This site on the target, the bacterial RNA-binding protein Hfq, poses a problem of charge and shape. Lysines crowd it: Lys20, Lys48, Lys68 and Lys71. Between them lie the aromatic rings of Trp22, Tyr36, Tyr66 and Phe72, a lone acidic Glu34, and a loop through Thr69 and Gly70 that exposes its backbone. A binder has to answer the positive charge, cover the rings and satisfy the loop, all at once.

Target sequence: MAKSQINVQDQFLNKVRKEKIWVNVQLTTGKELEGYITSFDNFSLILKSSTDQLIYKHAISCISPYDKTGKFQTFEEKPGT

The binder is an antibody Fv. H: marks its heavy chain and L: its light chain, each numbered sequentially.

Starting design, the first template: VH: QVQLQQWGAGLLKPSETLSLTCAVYGGSDGMLIDSWIRQPPGKGLEWIGEIISGEKEHYNPSLKSRVTISVDTSKNQFSLKLSSVTAADTAVYYCARTTRRGNKVLSNNWGQGTLVTVSS VL: DVVMTQSPLSLPVTPGEPASISCRSSQSLLSSSGYNGLDWYLQKPGQSPQLLIYLASNRASGVPDRFSGSGSGTDFTLKISRVEAEDVGVYYCMQIYEYPDTFGQGTKVEIK

Predicted structure:
């Protein structure tokens, strides 16, 4: 049985999914997609905007959250209560 | 090209619930900010609240306990409910949609406005 | 709440001349990313508001280039380089930096 560990990928993806944060997903090709992450597993995530897109994680360069001013948020907060 | 049309009852009695609906025609992909704003006759604009991409709500604290914004994504509509109205809630009510991509506004469109009068 | 203060509140103009409207916020609207959460709207008589400038200095689509926005932090300016008759109405600044979003009182621009 795998032991629980802090996984920064899962922690980040769960935070943006749970808090319904709009994100920019940059692909390794340089193409950029936007939407909110509705679900994910070990290999992929679903990005929803006007349509749903399945994105394989190994094709992702980075994921950057937005706020309504159009700026990228930084996730520097400690896990909260 | 993007058009918003709004409707709902324009005359209410005190204590009733204001209910307005906004339908969006056309549009583009992006982050959707669906908002309600009101303007008392002869006065300025007051932000009521918003719902971002049908998921995240924010409300003016002055109205928070009485206001609900909701979305029907299948009809591309969003609505406002404001409970327990008084004469102070008499205003023209506007719906608006802003579509953003990154730091760029792709579109910003407003409904035609609905005068809501709360009688004595 | 962030208080937005506009001046002047009434601005009579002559067509063909420049006009300038000031907006001051009770706190800085400048984000750590270098953008100011300040928009400008025009409400023409009998119409809904329309977006002119977003994030202090960016013209919205379809807005003539005679409109420009500037400023940072707490002090913002909307300029009309050459006023036309169609530019009459009430101009509002609006901050989107901190909830709740708040508007200035409005500046009524009219032909003298």
């Amino acid at each position: 049985m795998a032991k629980s560990q802090i996984n920064v990928q899962d922690q980040f993806l769960n935070k943006v999914r749970k808090e319904k944060i709009w994100v920019n997903v940059q692909l390794t090709t340089g193409k950029e997609l936007e939407g909110y992450i509705t679900s994910f597993d070990n290999f992929s995530l679903i990005l929803k905007s006007s349509t749903d897109q399945l994105i394989y994680k190994h094709a992702i360069s980075c994921i950057s959250p937005y706020d309504k001013t159009g700026k990228f948020q930084t996730f520097e907060e400690k896990p909260g209560t | 090209q993007v058009q918003l049309q709004q409707w709902g009852a324009g005359l209410l009695k005190p204590s009733e619930t204001l209910s307005l609906t906004c339908a969006v025609y056309g549009g583009s992909d992006g982050m959707l900010i669906d908002s309600w704003i009101r303007q008392p006759p002869g006065k300025g604009l007051e932000w009521i609240g918003e719902i971002i991409s049908g998921e995240k709500e924010h409300y003016n604290p002055s109205l928070k306990s009485r206001v609900t914004i909701s979305v029907d994504t299948s009809k591309n509509q969003f609505s406002l409910k404001l409970s327990s109205v008084t004469a102070a809630d008499t205003a023209v009510y506007y719906c608006a949609r802003t579509t953003r991509r990154g730091n760029k506004v792709l579109s910003n469109n407003w409904g035609q406005g609905t005068l809501v009068t709360v009688s004595s | 709440d962030v208080v937005m203060t506009q001046s002047p509140l009434s601005l009579p103009v002559t067509p063909g001349e420049p006009a300038s409207i000031s907006c001051r916020s009770s706190q800085s609207l400048l984000s750590s990313s270098g953008y100011n959460g300040l928009d400008w709207y025009l409400q023409k008589p009998g119409q809904s508001p329309q977006l002119l400038i977003y994030l202090a200095s960016n013209r919205a689509s379809g807005v003539p280039d005679r409109f420009s926005g500037s400023g940072s932090g707490t002090d913002f300016t909307l300029k009309i380089s050459r006023v036309e008759a169609e530019d009459v109405g009430v101009y509002y600044c609006m901050q989107i930096y901190e909830y709740p979003d708040t508007f200035g009182q409005g500046t009524k621009v009219e032909i003298k």

Structures and outcomes alike are computed, and no measurement has confirmed them; whether any of these designs really binds is unknown.

## Step 1: H:M31P and H:E55M

Explain what H:M31P combined with H:E55M does to the binding of the binder.

Result: The pair is predicted to impair binding, so the template stays. In the template, H:Met31 in the first heavy-chain loop covers target Trp22, while H:Glu55 in the second loop forms a salt bridge with target Lys20 and rests against target Tyr36. The variant has no reliable modelled pose, so its new contacts are unknown. One likely reason is charge: methionine cannot pair with a lysine as glutamate does.

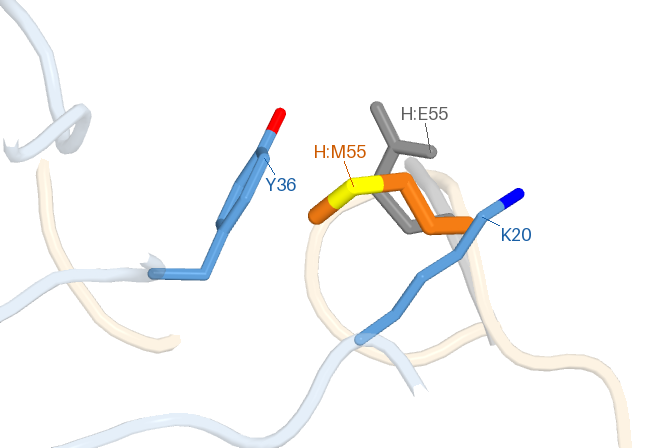
H:E55M near target Lys20 and Tyr36, with the variant laid onto the earlier design's pose; old side chain gray, new one orange, target residues blue. Dashes in these pictures mark polar contacts in a single prediction; the text follows the consensus of the predictions, so the two can differ.

## Step 2: H:I33W, H:R101H and H:G102Y

Is the combination of H:I33W, H:R101H and H:G102Y expected to increase the affinity of the binder for the target?

Result: No; a large decrease is expected, and the template stays. H:Ile33 sits against target Lys68. In the third heavy-chain loop, H:Arg101 makes only slight contact with target Glu34, and the backbone of H:Gly102 hydrogen-bonds to that same glutamate. The model gives no trustworthy placement for the replacements. Size may be the trouble, since tryptophan and tyrosine are far bulkier than the residues they replace.

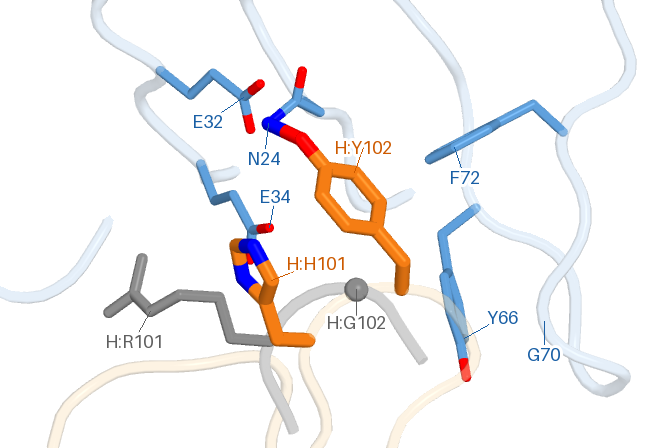
H:G102Y and H:R101H, drawn with target residues including Glu34, Tyr66 and Phe72.

## Step 3: H:D29S, H:M31P and L:I96S

Is the set H:D29S, H:M31P and L:I96S an upgrade?

Result: No, a downgrade is predicted, and the template is kept. Before the change, H:Asp29 hydrogen-bonds to target Ser50, H:Met31 covers target Trp22, and L:Ile96 in the third light-chain loop lies on target Lys68 and Thr69. Afterwards the pose is too uncertain to read. Serine is small and polar, so it probably covers less of the surface than isoleucine, but the three mutations cannot be judged separately.

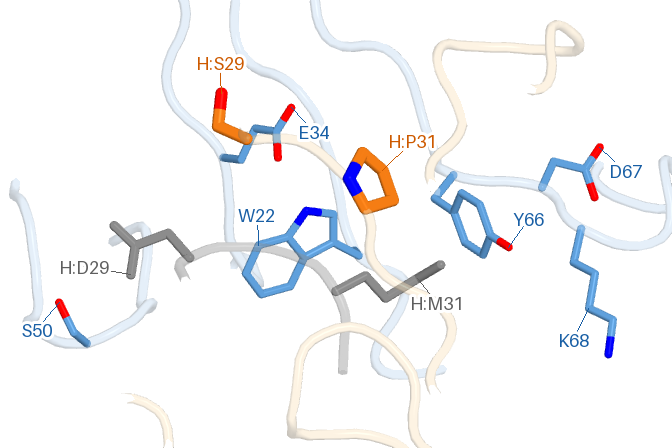
H:M31P and H:D29S, drawn with target residues including Trp22, Ser50 and Lys68.

## Step 4: L:S33L and L:Y35K

I hope you don't mind my asking, but do L:S33L and L:Y35K together reduce how well the binder holds onto the target?

Result: No, the hold is predicted to become firmer, and both mutations enter the template. Their own contacts do not explain this. L:Ser33 and L:Tyr35, in the first light-chain loop, both touch target Lys71, whereas L:Leu33 and L:Lys35 have no lasting contact. The gains lie elsewhere: H:Lys56 hydrogen-bonds through its side chain to the backbone of target Glu19, L:Ser31 rests on target Gly70, and L:Tyr99 reaches target Thr69, although L:Ile96 leaves Thr69.

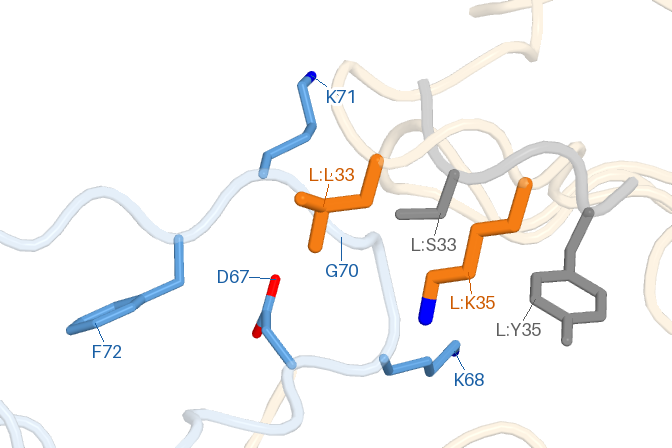
L:S33L and L:Y35K, drawn with target residues including Lys68, Gly70 and Lys71.

## Step 5: L:L33N and L:Y97T

If you can, please tell me: with L:L33N and L:Y97T, does the binder become less sticky toward the target?

Result: No, it is predicted to be about equally sticky, and the template keeps L:Leu33 and L:Tyr97. L:Asn33 gains a backbone-to-backbone hydrogen bond with target Gly70, and the side chain of L:Ser31 now bonds to the backbone of target Thr69. Against that, L:Tyr97 had lain on target Lys71, while L:Thr97 only grazes Lys71 and Thr69. The polar gains may roughly offset the lost tyrosine packing.

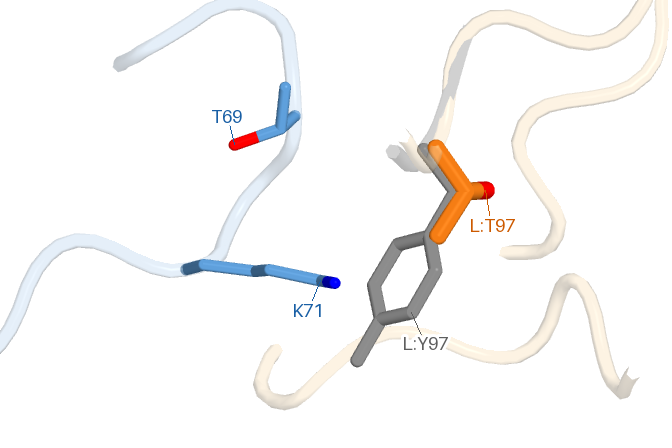
L:Y97T, drawn with target Thr69 and Lys71.

## Step 6: H:M31V, L:S31Y and L:E98Q

Could H:M31V, L:S31Y and L:E98Q together cost the binder some of its grip on the target?

Result: Yes, the predicted grip loosens greatly, and the template stays. It has H:Met31 on target Trp22, L:Ser31 on target Gly70, and L:Glu98 in a salt bridge with target Lys71. No dependable pose emerges for the variant. Glutamine carries no charge to pair with Lys71, which may be part of the loss.

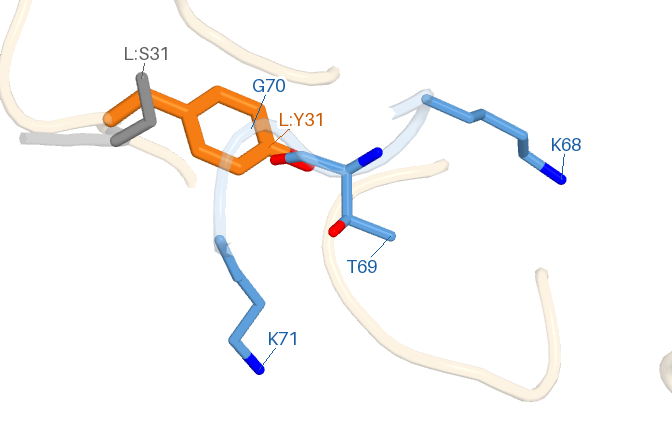
L:S31Y near target Lys68, Thr69, Gly70 and Lys71, with the variant laid onto the earlier design's pose.

## Step 7: H:K56R, H:R100S and L:Y97N

Explain what H:K56R, H:R100S and L:Y97N do together to the binding of the binder.

Result: They are predicted to impair binding, and none is carried forward. The whole pose shifts. H:Arg56 drops the bond H:Lys56 made to the Glu19 backbone and lies on target Lys20 and Ile21 instead. H:Arg100 had light contact with target Glu34, Asp67 and Lys68; H:Ser100 has none that lasts. L:Asn97 swaps tyrosine's packing on target Lys71 for a hydrogen bond from its backbone. Serine's lack of arginine's reach and charge may contribute.

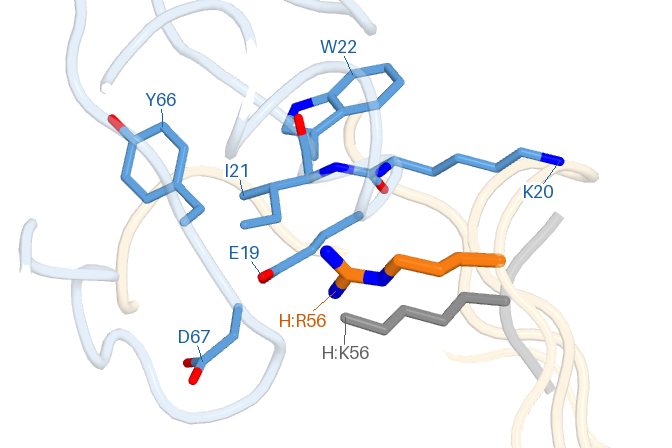
H:K56R, drawn with target residues including Glu19, Lys20 and Ile21.

## Step 8: L:Y97A, L:Y99H and L:D101Y

Are L:Y97A, L:Y99H and L:D101Y together expected to increase the affinity of the binder for the target?

Result: No; a large decrease is expected, and the template stands. All three positions lie in the third light-chain loop. L:Tyr97 covers target Lys71, L:Tyr99 covers target Lys68 and Thr69, and L:Asp101 forms a salt bridge with Lys68. The variant's pose cannot be trusted. Tyrosine at 101 removes a negative charge facing a lysine, a plausible cause.

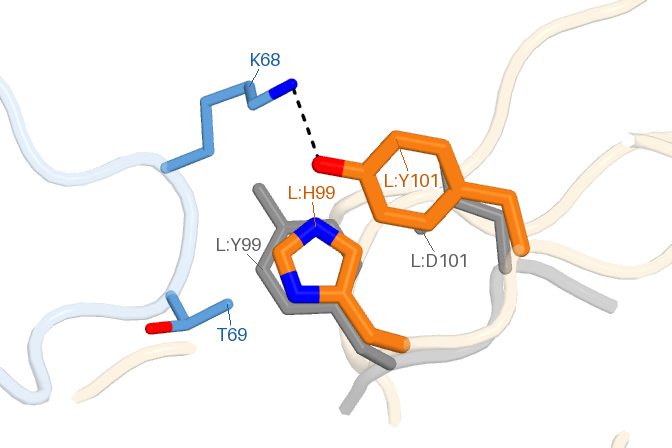
L:Y99H and L:D101Y, drawn with target Lys68 and Thr69.

## Step 9: H:K56A, L:L33N and L:Y97G

Is the set H:K56A, L:L33N and L:Y97G an upgrade?

Result: Yes, an upgrade is predicted, and all three mutations join the template. At the mutated positions contact is slight: H:Ala56 grazes target Lys20 and Tyr36, L:Asn33 grazes Gly70, and L:Gly97 grazes Thr69 and Lys71. Other residues gain. H:Met31 now also covers target Lys68, H:Asn103 rests on target Tyr66, and the side chain of L:Ser32 bonds to the Gly70 backbone. Removing a positive charge near Lys20 may ease repulsion, though the mutations came together.

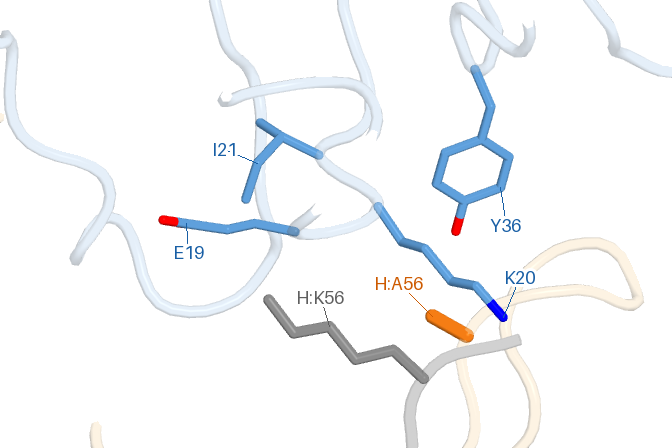
H:K56A, drawn with target Glu19, Lys20, Ile21 and Tyr36.

## Step 10: H:S107G, L:S32H and L:G97T

I hope you don't mind my asking, but do H:S107G, L:S32H and L:G97T reduce how well the binder holds onto the target?

Result: No, a firmer hold is predicted, and all three are carried forward. L:His32 pairs backbone to backbone with target Gly70, bonds through its side chain to the Lys71 backbone, and lies on Lys71 and Gln73; L:Ser32 had only its bond to Gly70. L:Ser31 also bonds to the Thr69 backbone. Position H:107 has no steady contact before or after, and L:Thr97 touches as lightly as glycine did. Histidine's larger, polar ring is a plausible source of the gain.

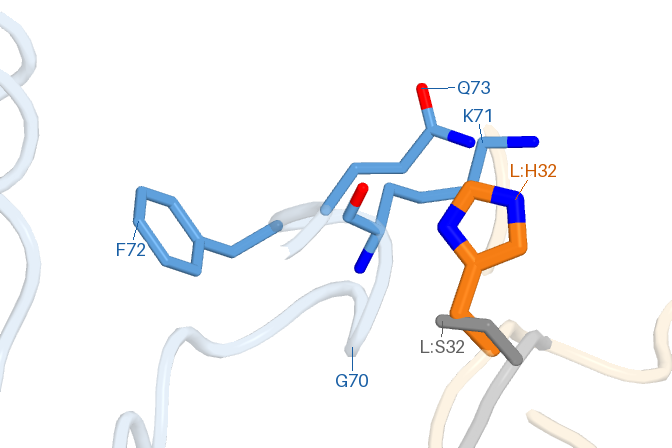
L:S32H, drawn with target Gly70, Lys71, Phe72 and Gln73.

## Step 11: H:A56G, L:N33S and L:I96R

If you can, please tell me: with H:A56G, L:N33S and L:I96R, does the binder become less sticky toward the target?

Result: Yes, much less sticky by prediction, so the template is unchanged. There, H:Ala56 and L:Asn33 make only slight contact, with target Lys20 and Tyr36 and with Gly70 respectively, while L:Ile96 lies firmly on target Lys68. The new side chains cannot be placed with confidence. Arginine beside Lys68 would set like charges together, a probable penalty.

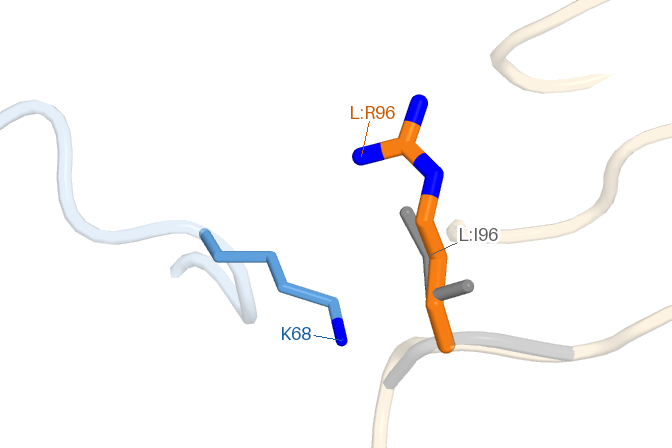
L:I96R near target Lys68, with the variant laid onto the earlier design's pose.

## Step 12: H:M31G and H:N103F

Could H:M31G and H:N103F together cost the binder some of its grip on the target?

Result: Yes, a large loss of grip is predicted, and the template stays. H:Met31 covers target Trp22 and Lys68; H:Gly31 offers only a backbone hydrogen bond to Glu34. H:Phe103 keeps asparagine's contact with Tyr66 and adds Asp67. L:His32 and L:Asn33 gain contacts too, yet H:Ile33, H:Glu50 and H:Ile52 all stop packing against Lys68. Glycine has no side chain to cover the tryptophan, which probably matters.

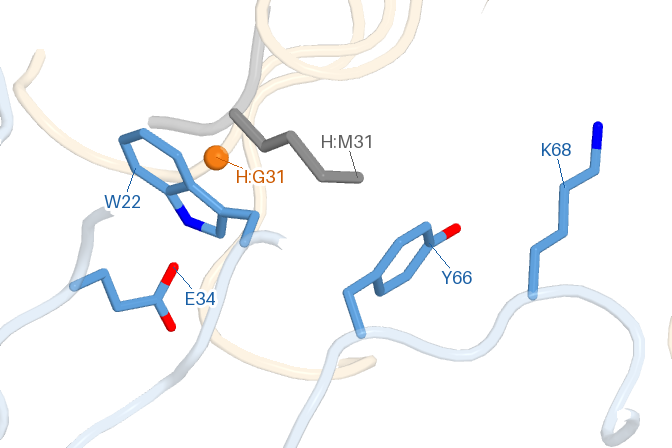
H:M31G, drawn with target Trp22, Glu34, Tyr66 and Lys68.

## Step 13: L:H32S, L:N33S and L:T97Y

Explain what L:H32S, L:N33S and L:T97Y do together to the binding of the binder.

Result: They are predicted to impair it, and the template keeps its own residues. L:His32 loses its bonds to target Gly70 and Lys71 and its packing on Lys71 and Gln73, because L:Ser32 makes no lasting contact. L:Ser33 makes none either, L:Tyr97 merely grazes Thr69, and L:Ser31 loses its bond there. Serine is probably too small to replace histidine's coverage.

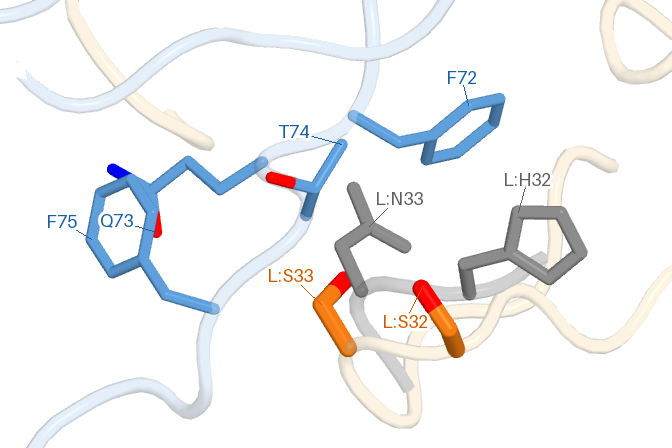
L:H32S and L:N33S near target Phe72, Gln73, Thr74 and Phe75, with the old binder laid onto the new pose.

## Step 14: H:R100F, H:R101K and L:E98D

Are H:R100F, H:R101K and L:E98D together expected to increase the affinity of the binder for the target?

Result: No; a large decrease is expected, and nothing is carried forward. H:Arg100 bonds through its side chain to the backbone of target Lys68, while H:Phe100 lies on Tyr66. H:Lys101 still grazes Glu34, and L:Asp98 keeps the salt bridge with Lys71. H:Met31 moves from Lys68 to Tyr66, and H:Ile33 and H:Glu50 lose their packing on Lys68. Phenylalanine cannot make arginine's side-chain hydrogen bond, a likely factor.

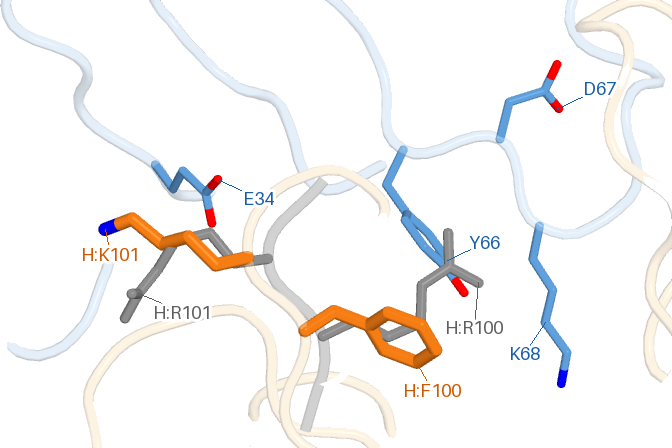
H:R100F and H:R101K, drawn with target Glu34, Tyr66, Asp67 and Lys68.

## Step 15: L:H32S and L:T97F

Is the pair L:H32S and L:T97F an upgrade?

Result: No, a downgrade is predicted, and the template holds. L:Ser32 keeps a side-chain bond to the Gly70 backbone but loses histidine's contacts with target Lys71 and Gln73. L:Ser31 loses its bond to Thr69. L:Phe97 does pack on Lys71, where threonine only grazed it, but that added aromatic contact apparently does not make up the difference.

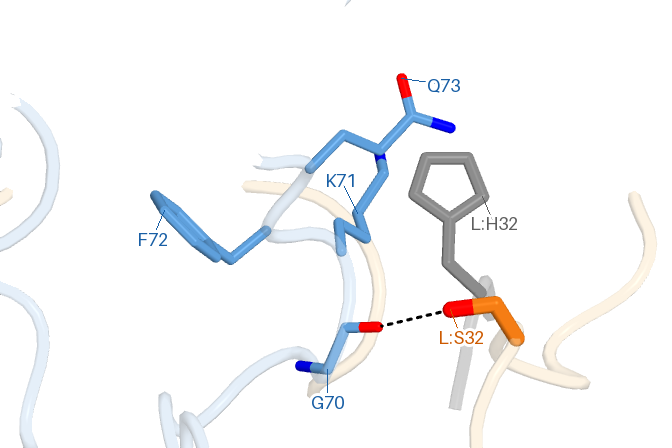
L:H32S, drawn with target Gly70, Lys71, Phe72 and Gln73.

## Step 16: H:G30L, L:E98D and L:Y99F

I hope you don't mind my asking, but do H:G30L, L:E98D and L:Y99F reduce how well the binder holds onto the target?

Result: Yes, the hold is predicted to be greatly reduced, and the template stays. The contacts barely show why. H:Leu30 grazes target Trp22 just as glycine did, and L:Asp98 preserves the salt bridge with Lys71. L:Phe99 stays on Thr69 but leaves Lys68, a modest change beside so large a drop.

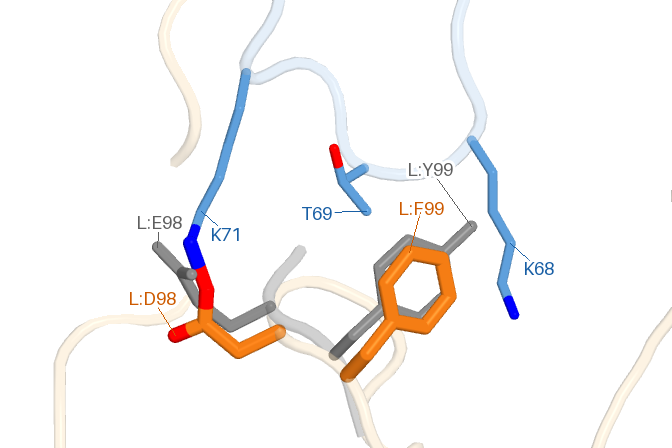
L:Y99F and L:E98D, drawn with target Lys68, Thr69 and Lys71.

## Step 17: H:E50N, L:S31N and L:T97Y

If you can, please tell me: with H:E50N, L:S31N and L:T97Y, does the binder become less sticky toward the target?

Result: Yes, much less sticky by prediction, and the template is kept. H:Glu50 has a salt bridge with target Lys68; H:Asn50 has no steady contact. L:Asn31 loses serine's bond to Thr69 and its place on Gly70, though L:Tyr97 now lies on Thr69. The pose shifts, and H:Met31, H:Ile33 and H:Ile52 leave Lys68. Asparagine has no charge to offer the lysine, which probably contributes.

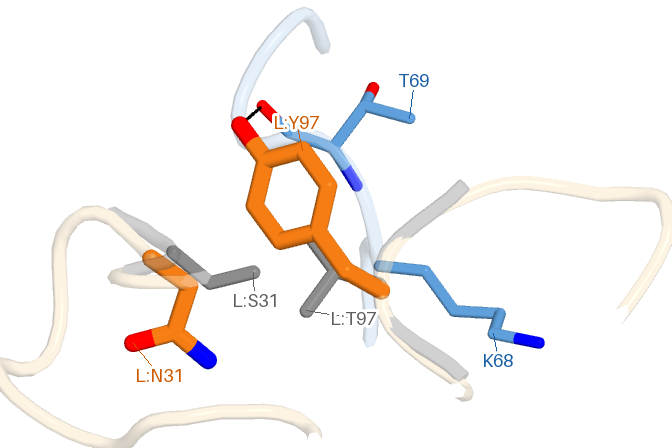
L:S31N and L:T97Y near target Lys68 and Thr69, with the old binder laid onto the new pose.

## The overall best

The template formed in step 10 remains the best, and it is predicted to bind far better than the starting design. It carries H:K56A, H:S107G, L:S32H, L:S33N, L:Y35K and L:Y97T.

Final design: VH: QVQLQQWGAGLLKPSETLSLTCAVYGGSDGMLIDSWIRQPPGKGLEWIGEIISGEAEHYNPSLKSRVTISVDTSKNQFSLKLSSVTAADTAVYYCARTTRRGNKVLGNNWGQGTLVTVSS VL: DVVMTQSPLSLPVTPGEPASISCRSSQSLLSHNGKNGLDWYLQKPGQSPQLLIYLASNRASGVPDRFSGSGSGTDFTLKISRVEAEDVGVYYCMQITEYPDTFGQGTKVEIK

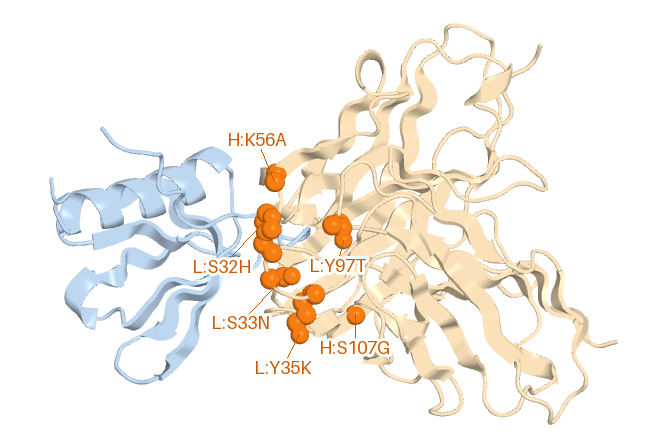
The whole final complex, target pale blue and binder pale orange, with the side chains that differ from the start shown as orange spheres.

## What this target wants from a binder

The predictions favor a binder that surrounds target Lys68 with both acid and nonpolar cover. H:Glu50 and L:Asp101 supply the charge, while H:Met31, H:Ile33, H:Ile52, L:Ile96 and L:Tyr99 supply the cover. H:Met31 also shields Trp22, and every replacement tried there (proline, valine, glycine) came in a losing set. L:Glu98 answers Lys71; even aspartate, which keeps that salt bridge, appeared only in sets that fared far worse, for reasons the contacts leave open.

Along the Thr69 to Lys71 loop, small or polar side chains that can hydrogen-bond seem to suit: serine at L:31 and histidine at L:32. Returning L:32 to serine was part of two losing sets. H:Arg100, bonded to the Lys68 backbone, also looks worth keeping. L:97 appears to need little, since threonine with slight contact sits in the best design.

The predictions advise against removing acids that face lysines, placing arginine at L:96, and putting bulk at H:33 or H:102. Almost all of these mutations were tested in company, so each lesson is a lead to test alone, not a settled rule.